Client: The target is the dinitrogenase iron-molybdenum cofactor biosynthesis domain-containing protein from Desulfurella, and the binder is a nanobody; both are numbered sequentially along the chain.
Target sequence: MKVMMPLIGDVLSEHFGRAQRFVIYEIENGVVKDKKFYDSIEHQEGAFPAWAKSQNVDLVILCGVGPRAIEFFNSYGIDVISGVAPQEHSKTMQDYLDGTLIYTNKSVCEH
Starting nanobody: QVQLQESGGGLVQAGGSLRLSCAASGGTSSTLAMAWFRQAPGKAREFAAGIRLSNGRTDYEDSVKGRFTISRDNAKNTMYLQMNSLKPEDTAVYYCAAVRFYRNGRLDWEEDIDYWGKGTQVTVSS

Predicted starting complex, target first:
Amino acid sequence: MKVMMPLIGDVLSEHFGRAQRFVIYEIENGVVKDKKFYDSIEHQEGAFPAWAKSQNVDLVILCGVGPRAIEFFNSYGIDVISGVAPQEHSKTMQDYLDGTLIYTNKSVCEH
Amino acid sequence: QVQLQESGGGLVQAGGSLRLSCAASGGTSSTLAMAWFRQAPGKAREFAAGIRLSNGRTDYEDSVKGRFTISRDNAKNTMYLQMNSLKPEDTAVYYCAAVRFYRNGRLDWEEDIDYWGKGTQVTVSS
């Protein structure tokens, strides 16, 4: 399973459009098997979800996201978790794997 | 695609024990959690026990807590349910279940099941 998060530094970006880079985690049986970083991609509408699809991403974990981006992700069969606090990506990944991640499913970051 | 095969069901007298097995195959590398559900005659299928693969944390329905133990063997892709001190009310079809995603970031045993086994019958006589 592949999980992607947009970042500023090591912290989840408040909005994916401002991300400096992206991390993709590869998960096997609840364990991190690989972690790779990628430079920010073009910000045109649809480019980010299409690129995520090309990388075989299954899930995106986000702070802020617009409804149009969610529609693009869902059209590619990519699940979206939104409204997660802007915290370090490794902690967010662990909280997800433990089934304890706090989220709101709102279009904005939680405080 | 994950395939789940239950075994170990049968007839047992009250106070007895059974061990259920669930063998998982096909695409199991994406599984985050596994569970046993049960459906008694005339009732809805209900959560009995679950295990998170990341850390081995377990959850139990109150009526089975202390009597049932869920475990897994990662090398064999097999989950077990040890059922002790069985009661007639434990009579049900027991289903193995698997979770690929926590759809809302937190595990929800009722909403996150992606795959079901065919079930195995457990009958506890008085």
């Amino acid at each position: 399973m592949k999980v992607m998060m947009p970042l500023i530094g090591d912290v989840l970006s408040e909005h994916f459009g401002r991300a400096q880079r992206f991390v993709i985690y590869e998960i096997e049986n609840g364990v991190v098997k690989d972690k790779k970083f990628y430079d920010s991609i073009e910000h045109q509408e649809g480019a980010f979800p299409a690129w995520a699809k090309s990388q075989n991403v299954d899930l995106v974990i986000l702070c802020g996201v617009g409804p149009r981006a969610i529609e693009f992700f869902n059209s590619y069969g990519i699940d979206v978790i939104s409204g997660v606090a802007p915290q370090e990506h490794s902690k967010t990944m662990q909280d997800y794997l433990d089934g304890t991640l706090i989220y709101t499913n709102k279009s904005v970051c939680e405080h | 695609q994950v395939q789940l095969q239950e075994s170990g069901g049968g007839l047992v007298q009250a106070g007895g024990s059974l061990r259920l097995s669930c063998a998982a195959s096909g695409g199991t590398s994406s599984t985050l959690a596994m569970a046993w559900f049960r459906q008694a005659p005339g009732k809805a299928r209900e959560f009995a026990a679950g295990i998170r693969l990341s850390n081995g944390r377990t959850d139990y329905e109150d009526s089975v807590k202390g009597r049932f133990t869920i475990s897994r063997d990662n090398a064999k892709n097999t989950m077990y349910l040890q059922m002790n001190s069985l009661k007639p009310e434990d009579t049900a079809v027991y289903y193995c279940a698997a979770v690929r995603f926590y759809r809302n970031g937190r595990l929800d045993w009722e909403e996150d099941i992606d795959y079901w086994g065919k079930g195995t019958q457990v009958t506890v006589s008085s």
Every structure here is a computed model, and every binding outcome is inferred from such models and their interface scores, not measured.

Client: The first trial is N55Q, in CDR2, the second of the nanobody's three binding loops. What does one extra carbon in that side chain do?

Consultant: N55Q is favored by the calculation, by a plain margin, and becomes the incumbent. Before the mutation, N55 hydrogen-bonds the target's D98. Afterwards Q55 makes only light contact with the target's Q94 and D98, and R106 in CDR3 no longer packs against the target's T100. On paper that is a loss, so the contacts don't explain the gain. Glutamine keeps the amide and adds reach, which at least suits a polar, acidic neighbor. Q55 is carried forward.

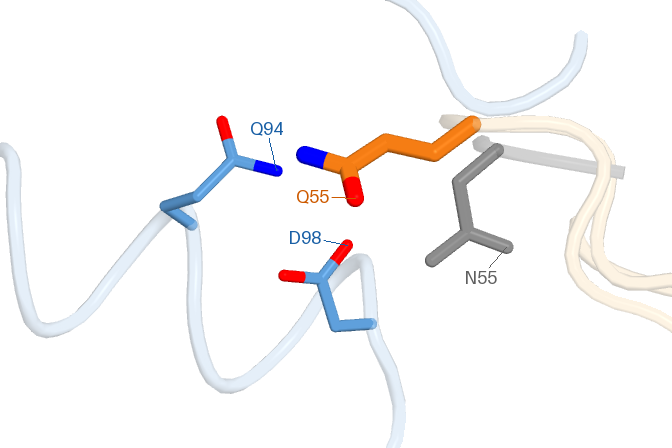
N55Q in close-up, with the old side chain in gray, the new one in orange and the target's Q94 and D98 in blue. Only one of the repeated predictions is pictured each time, with dashes for its possible hydrogen bonds; a bond that most other predictions lack is treated as absent in the text.

Client: The next trial combines S54T+Y102E+G105R, one mutation in CDR2 and two in CDR3. How does the trio compare with the incumbent?

Consultant: The modelled interaction gets much weaker, and the incumbent stays. In it, S54 packs on the target's L97 and hydrogen-bonds both that residue's backbone and D98. Y102 lies against the target's Y96, L97 and G99, its backbone bonding to Y96 and its side chain to the backbone of L97. G105 pairs backbone to backbone with the target's L101. With the trio, the model can't place the binder reliably, so no new contacts can be read. Glutamate has no broad ring to cover the surface Y102 covers, which may contribute, but three mutations together leave the blame unassigned.

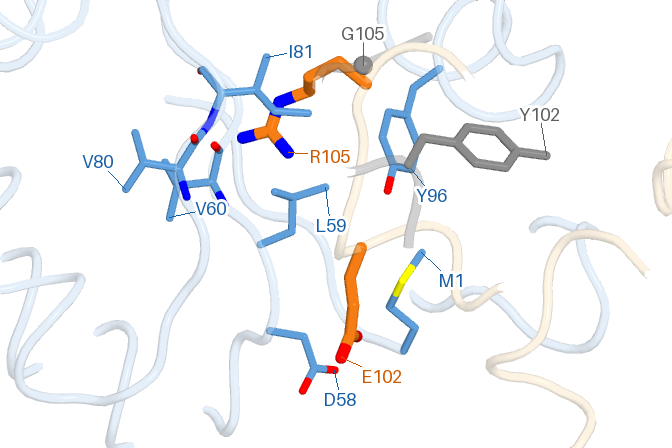
Y102E and G105R laid onto the earlier design's pose, with target residues including M1, D58, I81 and Y96.

Client: What about G105Q by itself? That tests the CDR3 glycine alone.

Consultant: It is strongly disfavored by the calculation, so G105 stays. The glycine's contribution is its backbone pairing with the target's L101, and with glutamine there the model no longer settles on a trustworthy pose. A likely reason is size: a long side chain may crowd a spot where the two backbones run close together.

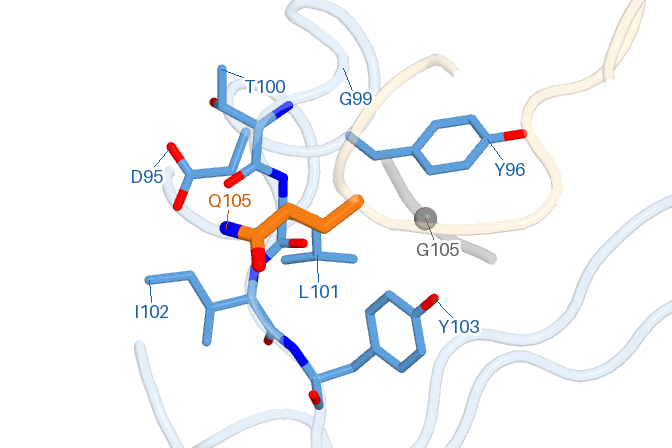
G105Q laid onto the earlier design's pose, with target residues including Y96, G99, L101 and Y103.

Client: Now the neighbor, R106Y, also in CDR3. Does an aromatic ring do well there?

Consultant: The modelled interface deteriorates badly, and the incumbent keeps R106. That arginine only grazes the target's G99, L101, I102 and Y103, so its contacts alone don't account for so large a drop. The tyrosine version has no dependable placement to inspect. Perhaps a rigid ring can't settle where a long, flexible arginine can.

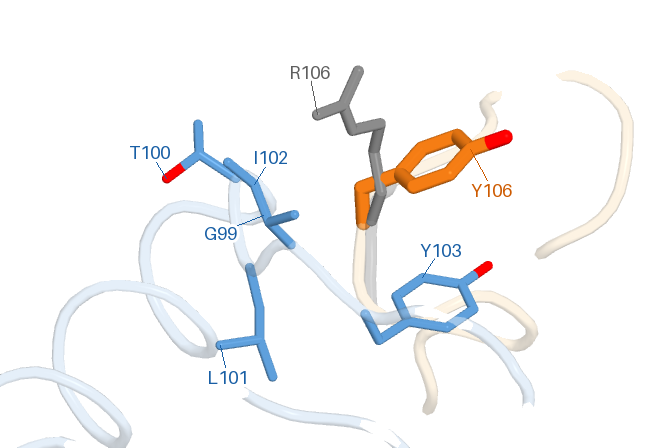
R106Y laid onto the earlier design's pose, with the target's G99, T100, L101, I102 and Y103.

Client: Next is Q55E+R103I+G105M, which changes CDR2 once and CDR3 twice. What happens?

Consultant: This trio is expected to reduce affinity sharply, and none of it is kept. In the incumbent, Q55 lightly touches the target's Q94 and D98, R103 brushes the target's I81, and G105 holds its backbone pairing with L101. None of these can be traced in the variant, whose pose is unreliable. Glutamate would bring a negative charge near the target's D98, a plausible source of repulsion. The trial can't separate that from the other two mutations.

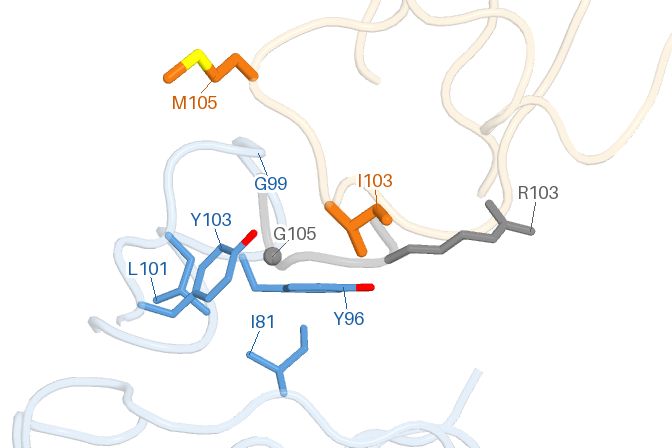
G105M and R103I laid onto the earlier design's pose, with the target's I81, Y96, G99, L101 and Y103.

Client: Back to position 106, this time with R106W, the largest aromatic side chain. Any different?

Consultant: No: the calculation puts it far below the incumbent, as it did R106Y. The arginine's light touches on the target's G99, L101, I102 and Y103 give way to a model without a convincing pose. Since both rings fare badly alone, the same inference holds, that a bulky, rigid group suits this spot poorly.

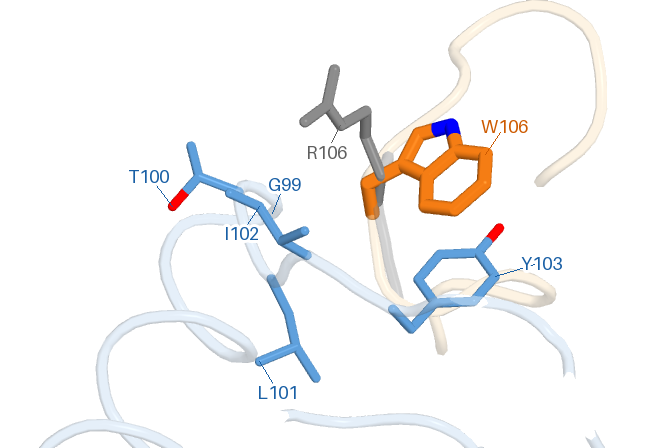
R106W laid onto the earlier design's pose, with the target's G99, T100, L101, I102 and Y103.

Client: Trial 7 is S54Y, swapping the small CDR2 serine for a tyrosine that still carries a hydroxyl. Does the hydroxyl suffice?

Consultant: Apparently not; the modelled interaction becomes far weaker. S54 is compact enough to pack on the target's L97 while hydrogen-bonding that residue's backbone and D98. Tyrosine keeps a hydroxyl but sets it at the end of a large ring, and the model finds no firm pose for it. Size is the probable problem. S54 remains in the incumbent.

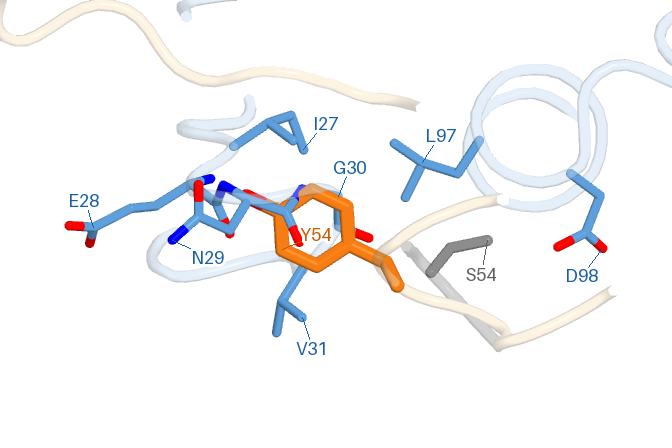
S54Y laid onto the earlier design's pose, with target residues including E28, G30, L97 and D98.

Client: Then Y102H, a single mutation at the CDR3 tyrosine. Histidine is also a ring that can hydrogen-bond. Is it a fair substitute?

Consultant: Not by these predictions: Y102H is expected to reduce affinity by a wide margin. The tyrosine packs across the target's Y96, L97 and G99, and its side chain also bonds to the backbone of L97. With histidine, the model gives no placement worth trusting. Histidine's ring is smaller and more polar, so it probably covers that patch less well. Y102 stays.

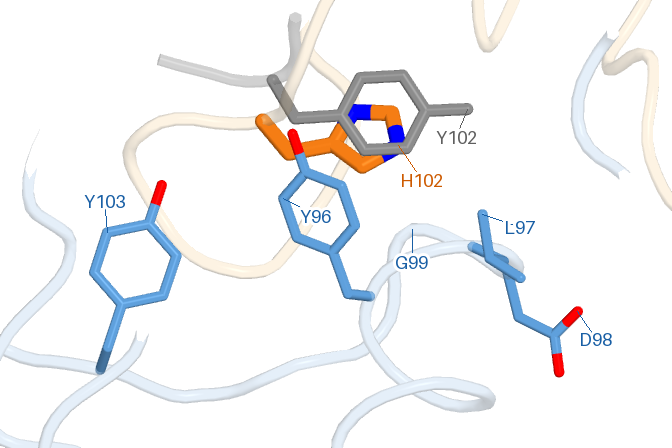
Y102H in close-up, with the target's Y96, L97, D98, G99 and Y103.

Client: And Y102D, which removes the ring and adds a negative charge?

Consultant: It is disfavored too, though less heavily than histidine. Here the binder shifts to a different pose, in which D102 merely skims the target's M1, N29 and G30. The packing on Y96, L97 and G99 is gone, along with both hydrogen bonds. A short, charged side chain can't stand in for a broad aromatic one, which is the likeliest reading. The incumbent is unchanged.

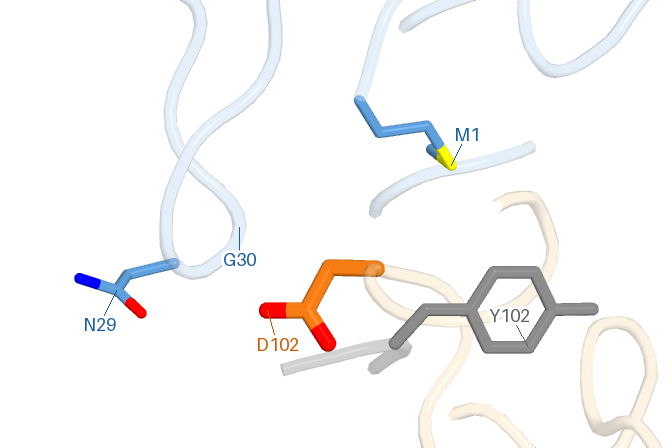
Y102D with the old binder laid onto the new pose, and the target's M1, N29 and G30.

Client: The next trial is S29D+R106F+L107G, one mutation in CDR1 and two in CDR3. Where does that leave the interface?

Consultant: In a different place, and the modelled interface is worse for it. S29 packs on the target's E28 and pairs its backbone with N29, while L107 pairs its backbone with G99. In the shifted pose, D29 and G107 have no lasting contact with the target, and F106 packs on D79 instead of grazing the 99 to 103 stretch. Aspartate beside E28 would set two negative charges close together, a possible reason for the move. The share of each mutation is unknown, and all three are dropped.

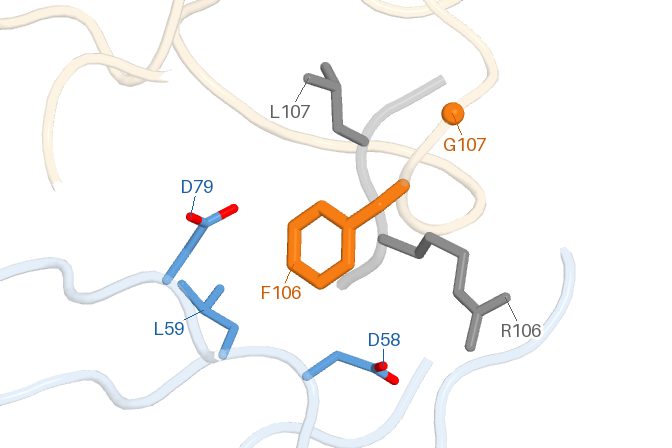
R106F and L107G with the old binder laid onto the new pose, and the target's D58, L59 and D79.

Client: S29D returns in S29D+T31N+Y102M, with two mutations in CDR1 and one in CDR3. How does this set do?

Consultant: Very poorly: the calculation ranks it far below the incumbent. The incumbent's S29 and T31 pair backbone to backbone with the target's N29 and G30, and Y102 covers Y96, L97 and G99. No credible pose emerges to show what replaces them. Methionine is greasy and flexible but lacks the flat ring, which fits the losses seen with other replacements at 102. Still, the CDR1 mutations may share the blame.

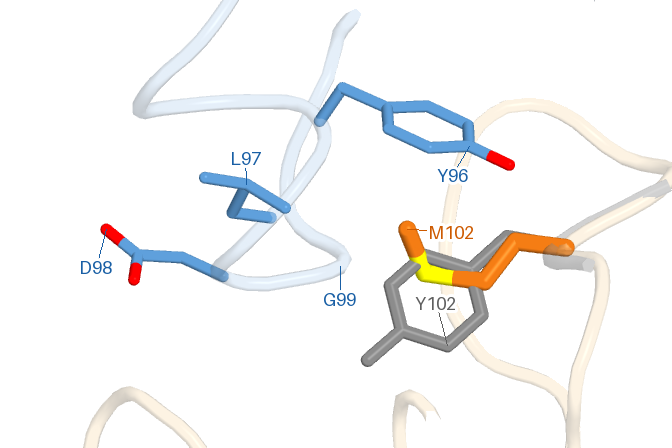
Y102M laid onto the earlier design's pose, with the target's Y96, L97, D98 and G99.

Client: What of S29L+T31V+Q55S, two CDR1 mutations and one in CDR2?

Consultant: The modelled interaction gets weaker, by a plain margin, and the binder again takes a different pose. L29 loses steady contact with the target. V31 forms a backbone hydrogen bond to N105 in place of the pairing with G30, and S55 packs on the target's G77 and hydrogen-bonds D79. So new contacts do form, but they don't make up the difference. The contacts don't show which mutation drives the shift, and Q55 stays.

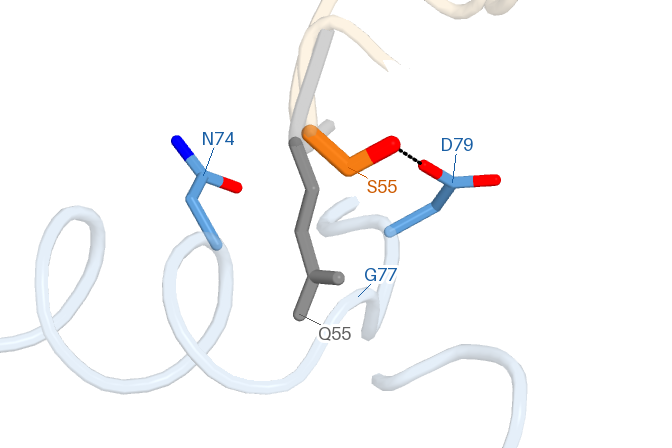
Q55S with the old binder laid onto the new pose, and the target's N74, G77 and D79.

Client: Next, S30D+S54A+R106W, with one mutation in each binding loop. What is the verdict?

Consultant: The modelled interface deteriorates greatly. The incumbent's S30 packs on the target's M1, and S54 on L97 with its hydrogen bonds to the backbone there and to D98. The variant has no reliable pose to compare. Alanine is small enough for position 54 but can't make those side-chain hydrogen bonds, a probable cost. R106W is already strongly disfavored alone, so this trial says little about the other two mutations.

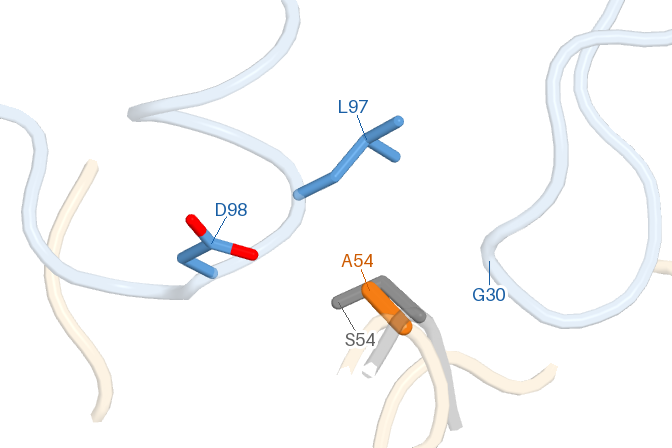
S54A in close-up, with the target's G30, L97 and D98.

Client: Now R52Y+F101L+G105S, one CDR2 mutation and two in CDR3. How does it compare?

Consultant: It is expected to enhance affinity by a large margin, and all three mutations enter the incumbent. R52 gives up a hydrogen bond to the backbone of the target's D98, leaving Y52 with light touches on D98 and G99. L101 packs on M1, as F101 does, and also on D79. S105 trades the glycine's backbone pairing with L101 for a side-chain hydrogen bond to the backbone of Y103, plus packing on that residue. Meanwhile, the unmutated R100 and R103 both form salt bridges with D79, and R103's backbone bonds to N105. Those opposite charges plausibly account for part of the gain, but this trial can't divide the credit.

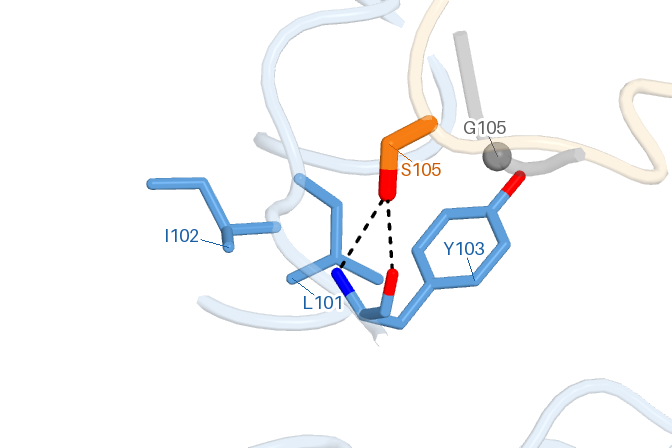
G105S with the old binder laid onto the new pose, and the target's L101, I102 and Y103.

Client: Does S105 matter on its own? S105G restores the original glycine and leaves the other mutations in place.

Consultant: It matters a great deal in this setting, since the reversal is strongly disfavored. G105 only skims the target's I81, Y96, G99, L101 and Y103. R103 loses both its salt bridge with D79 and its bond to N105, and the binder's framework N77 loses a hydrogen bond to the target's N29. Glycine has no side chain to bond with the backbone of Y103, which may loosen the loop's hold. S105 stays.

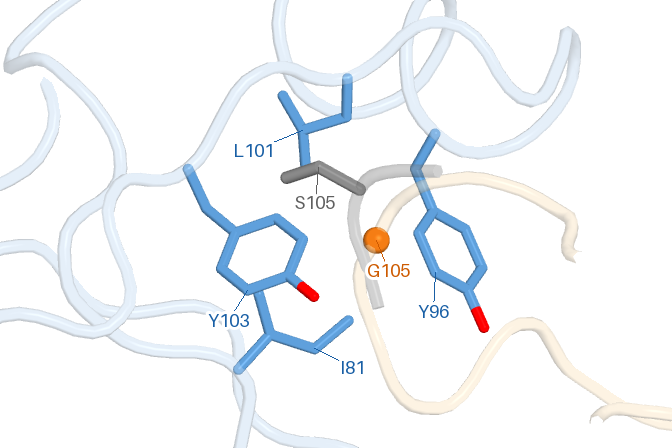
S105G with the old binder laid onto the new pose, and the target's I81, Y96, L101 and Y103.

Client: Then L32Q+S54R+Y102M, one mutation in each binding loop. Does the new incumbent tolerate it?

Consultant: No, the modelled interaction weakens severely. L32 packs on the target's M1 and Y96, S54 packs on L97 and hydrogen-bonds D98, and Y102 still covers Y96, L97 and G99. The variant's pose is too uncertain to show what becomes of them. Polar glutamine is a poor match for the greasy contact L32 makes, one plausible factor among three. All are set aside.

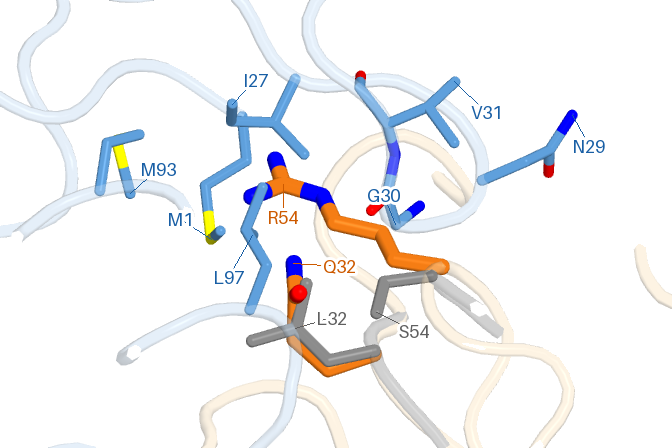
S54R and L32Q laid onto the earlier design's pose, with target residues including M1, N29, G30 and L97.

Client: And L101Y, a single mutation in CDR3 that brings an aromatic ring back to that position?

Consultant: The calculation disfavors it heavily. Y101 keeps the packing on the target's M1 and D79 and even adds a hydrogen bond to D79. However, R103 loses its salt bridge with that same aspartate. Tyrosine may compete with the arginine for D79, and a bond gained there doesn't offset the loss. L101 stays.

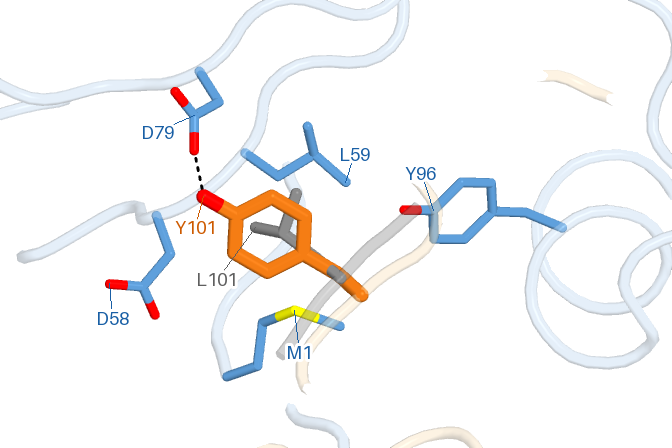
L101Y in close-up, with the target's M1, D58, L59, D79 and Y96.

Client: Which design stands at the end?

Consultant: The one from R52Y+F101L+G105S, which also carries N55Q. It is predicted to be far better than the start, with a confident modelled interface. In that model, Q55 both packs on and hydrogen-bonds the target's D98.
Final nanobody: QVQLQESGGGLVQAGGSLRLSCAASGGTSSTLAMAWFRQAPGKAREFAAGIYLSQGRTDYEDSVKGRFTISRDNAKNTMYLQMNSLKPEDTAVYYCAAVRLYRNSRLDWEEDIDYWGKGTQVTVSS

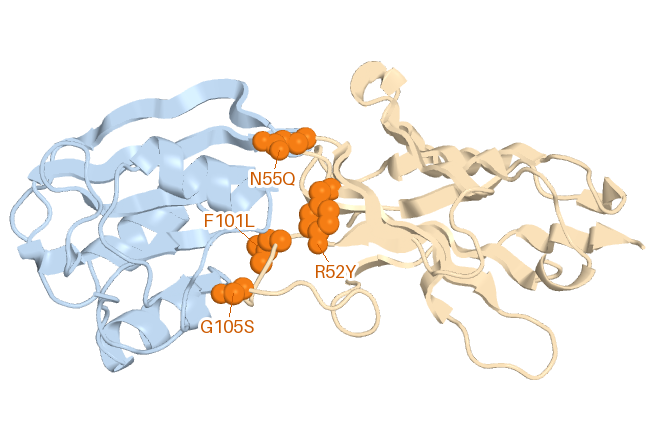
The whole final complex, with the target in pale blue, the binder in pale orange and the side chains that differ from the start as orange spheres.

Client: So what does this target want from a binder?

Consultant: The predictions favor a broad aromatic side chain at 102, over the target's Y96, L97 and G99. Histidine and aspartate each fail there alone, and glutamate and methionine fail only in company. Position 54 wants something small that hydrogen-bonds, next to L97 and D98; tyrosine is clearly too much, while the evidence on threonine, alanine and arginine is mixed with other mutations. At 55, glutamine is preferred to asparagine, and glutamate or serine does no good in combination.

The target's D79 favors basic partners, here R100 and R103, with a leucine at 101 that leaves them room. Position 105 depends on its surroundings: glycine serves the early design and glutamine doesn't, but serine is needed once Y52 and L101 are present. Arginine suits 106 better than tyrosine or tryptophan, for reasons the contacts leave unclear.

In CDR1, S29, S30 and L32 sit against E28, M1 and Y96. Keeping them small or greasy as they are looks prudent, though they are tested only in groups. Above all, the predictions advise against bulk at 54 and 106, losing the ring at 102, and, more tentatively, adding negative charge near the target's E28 or D98.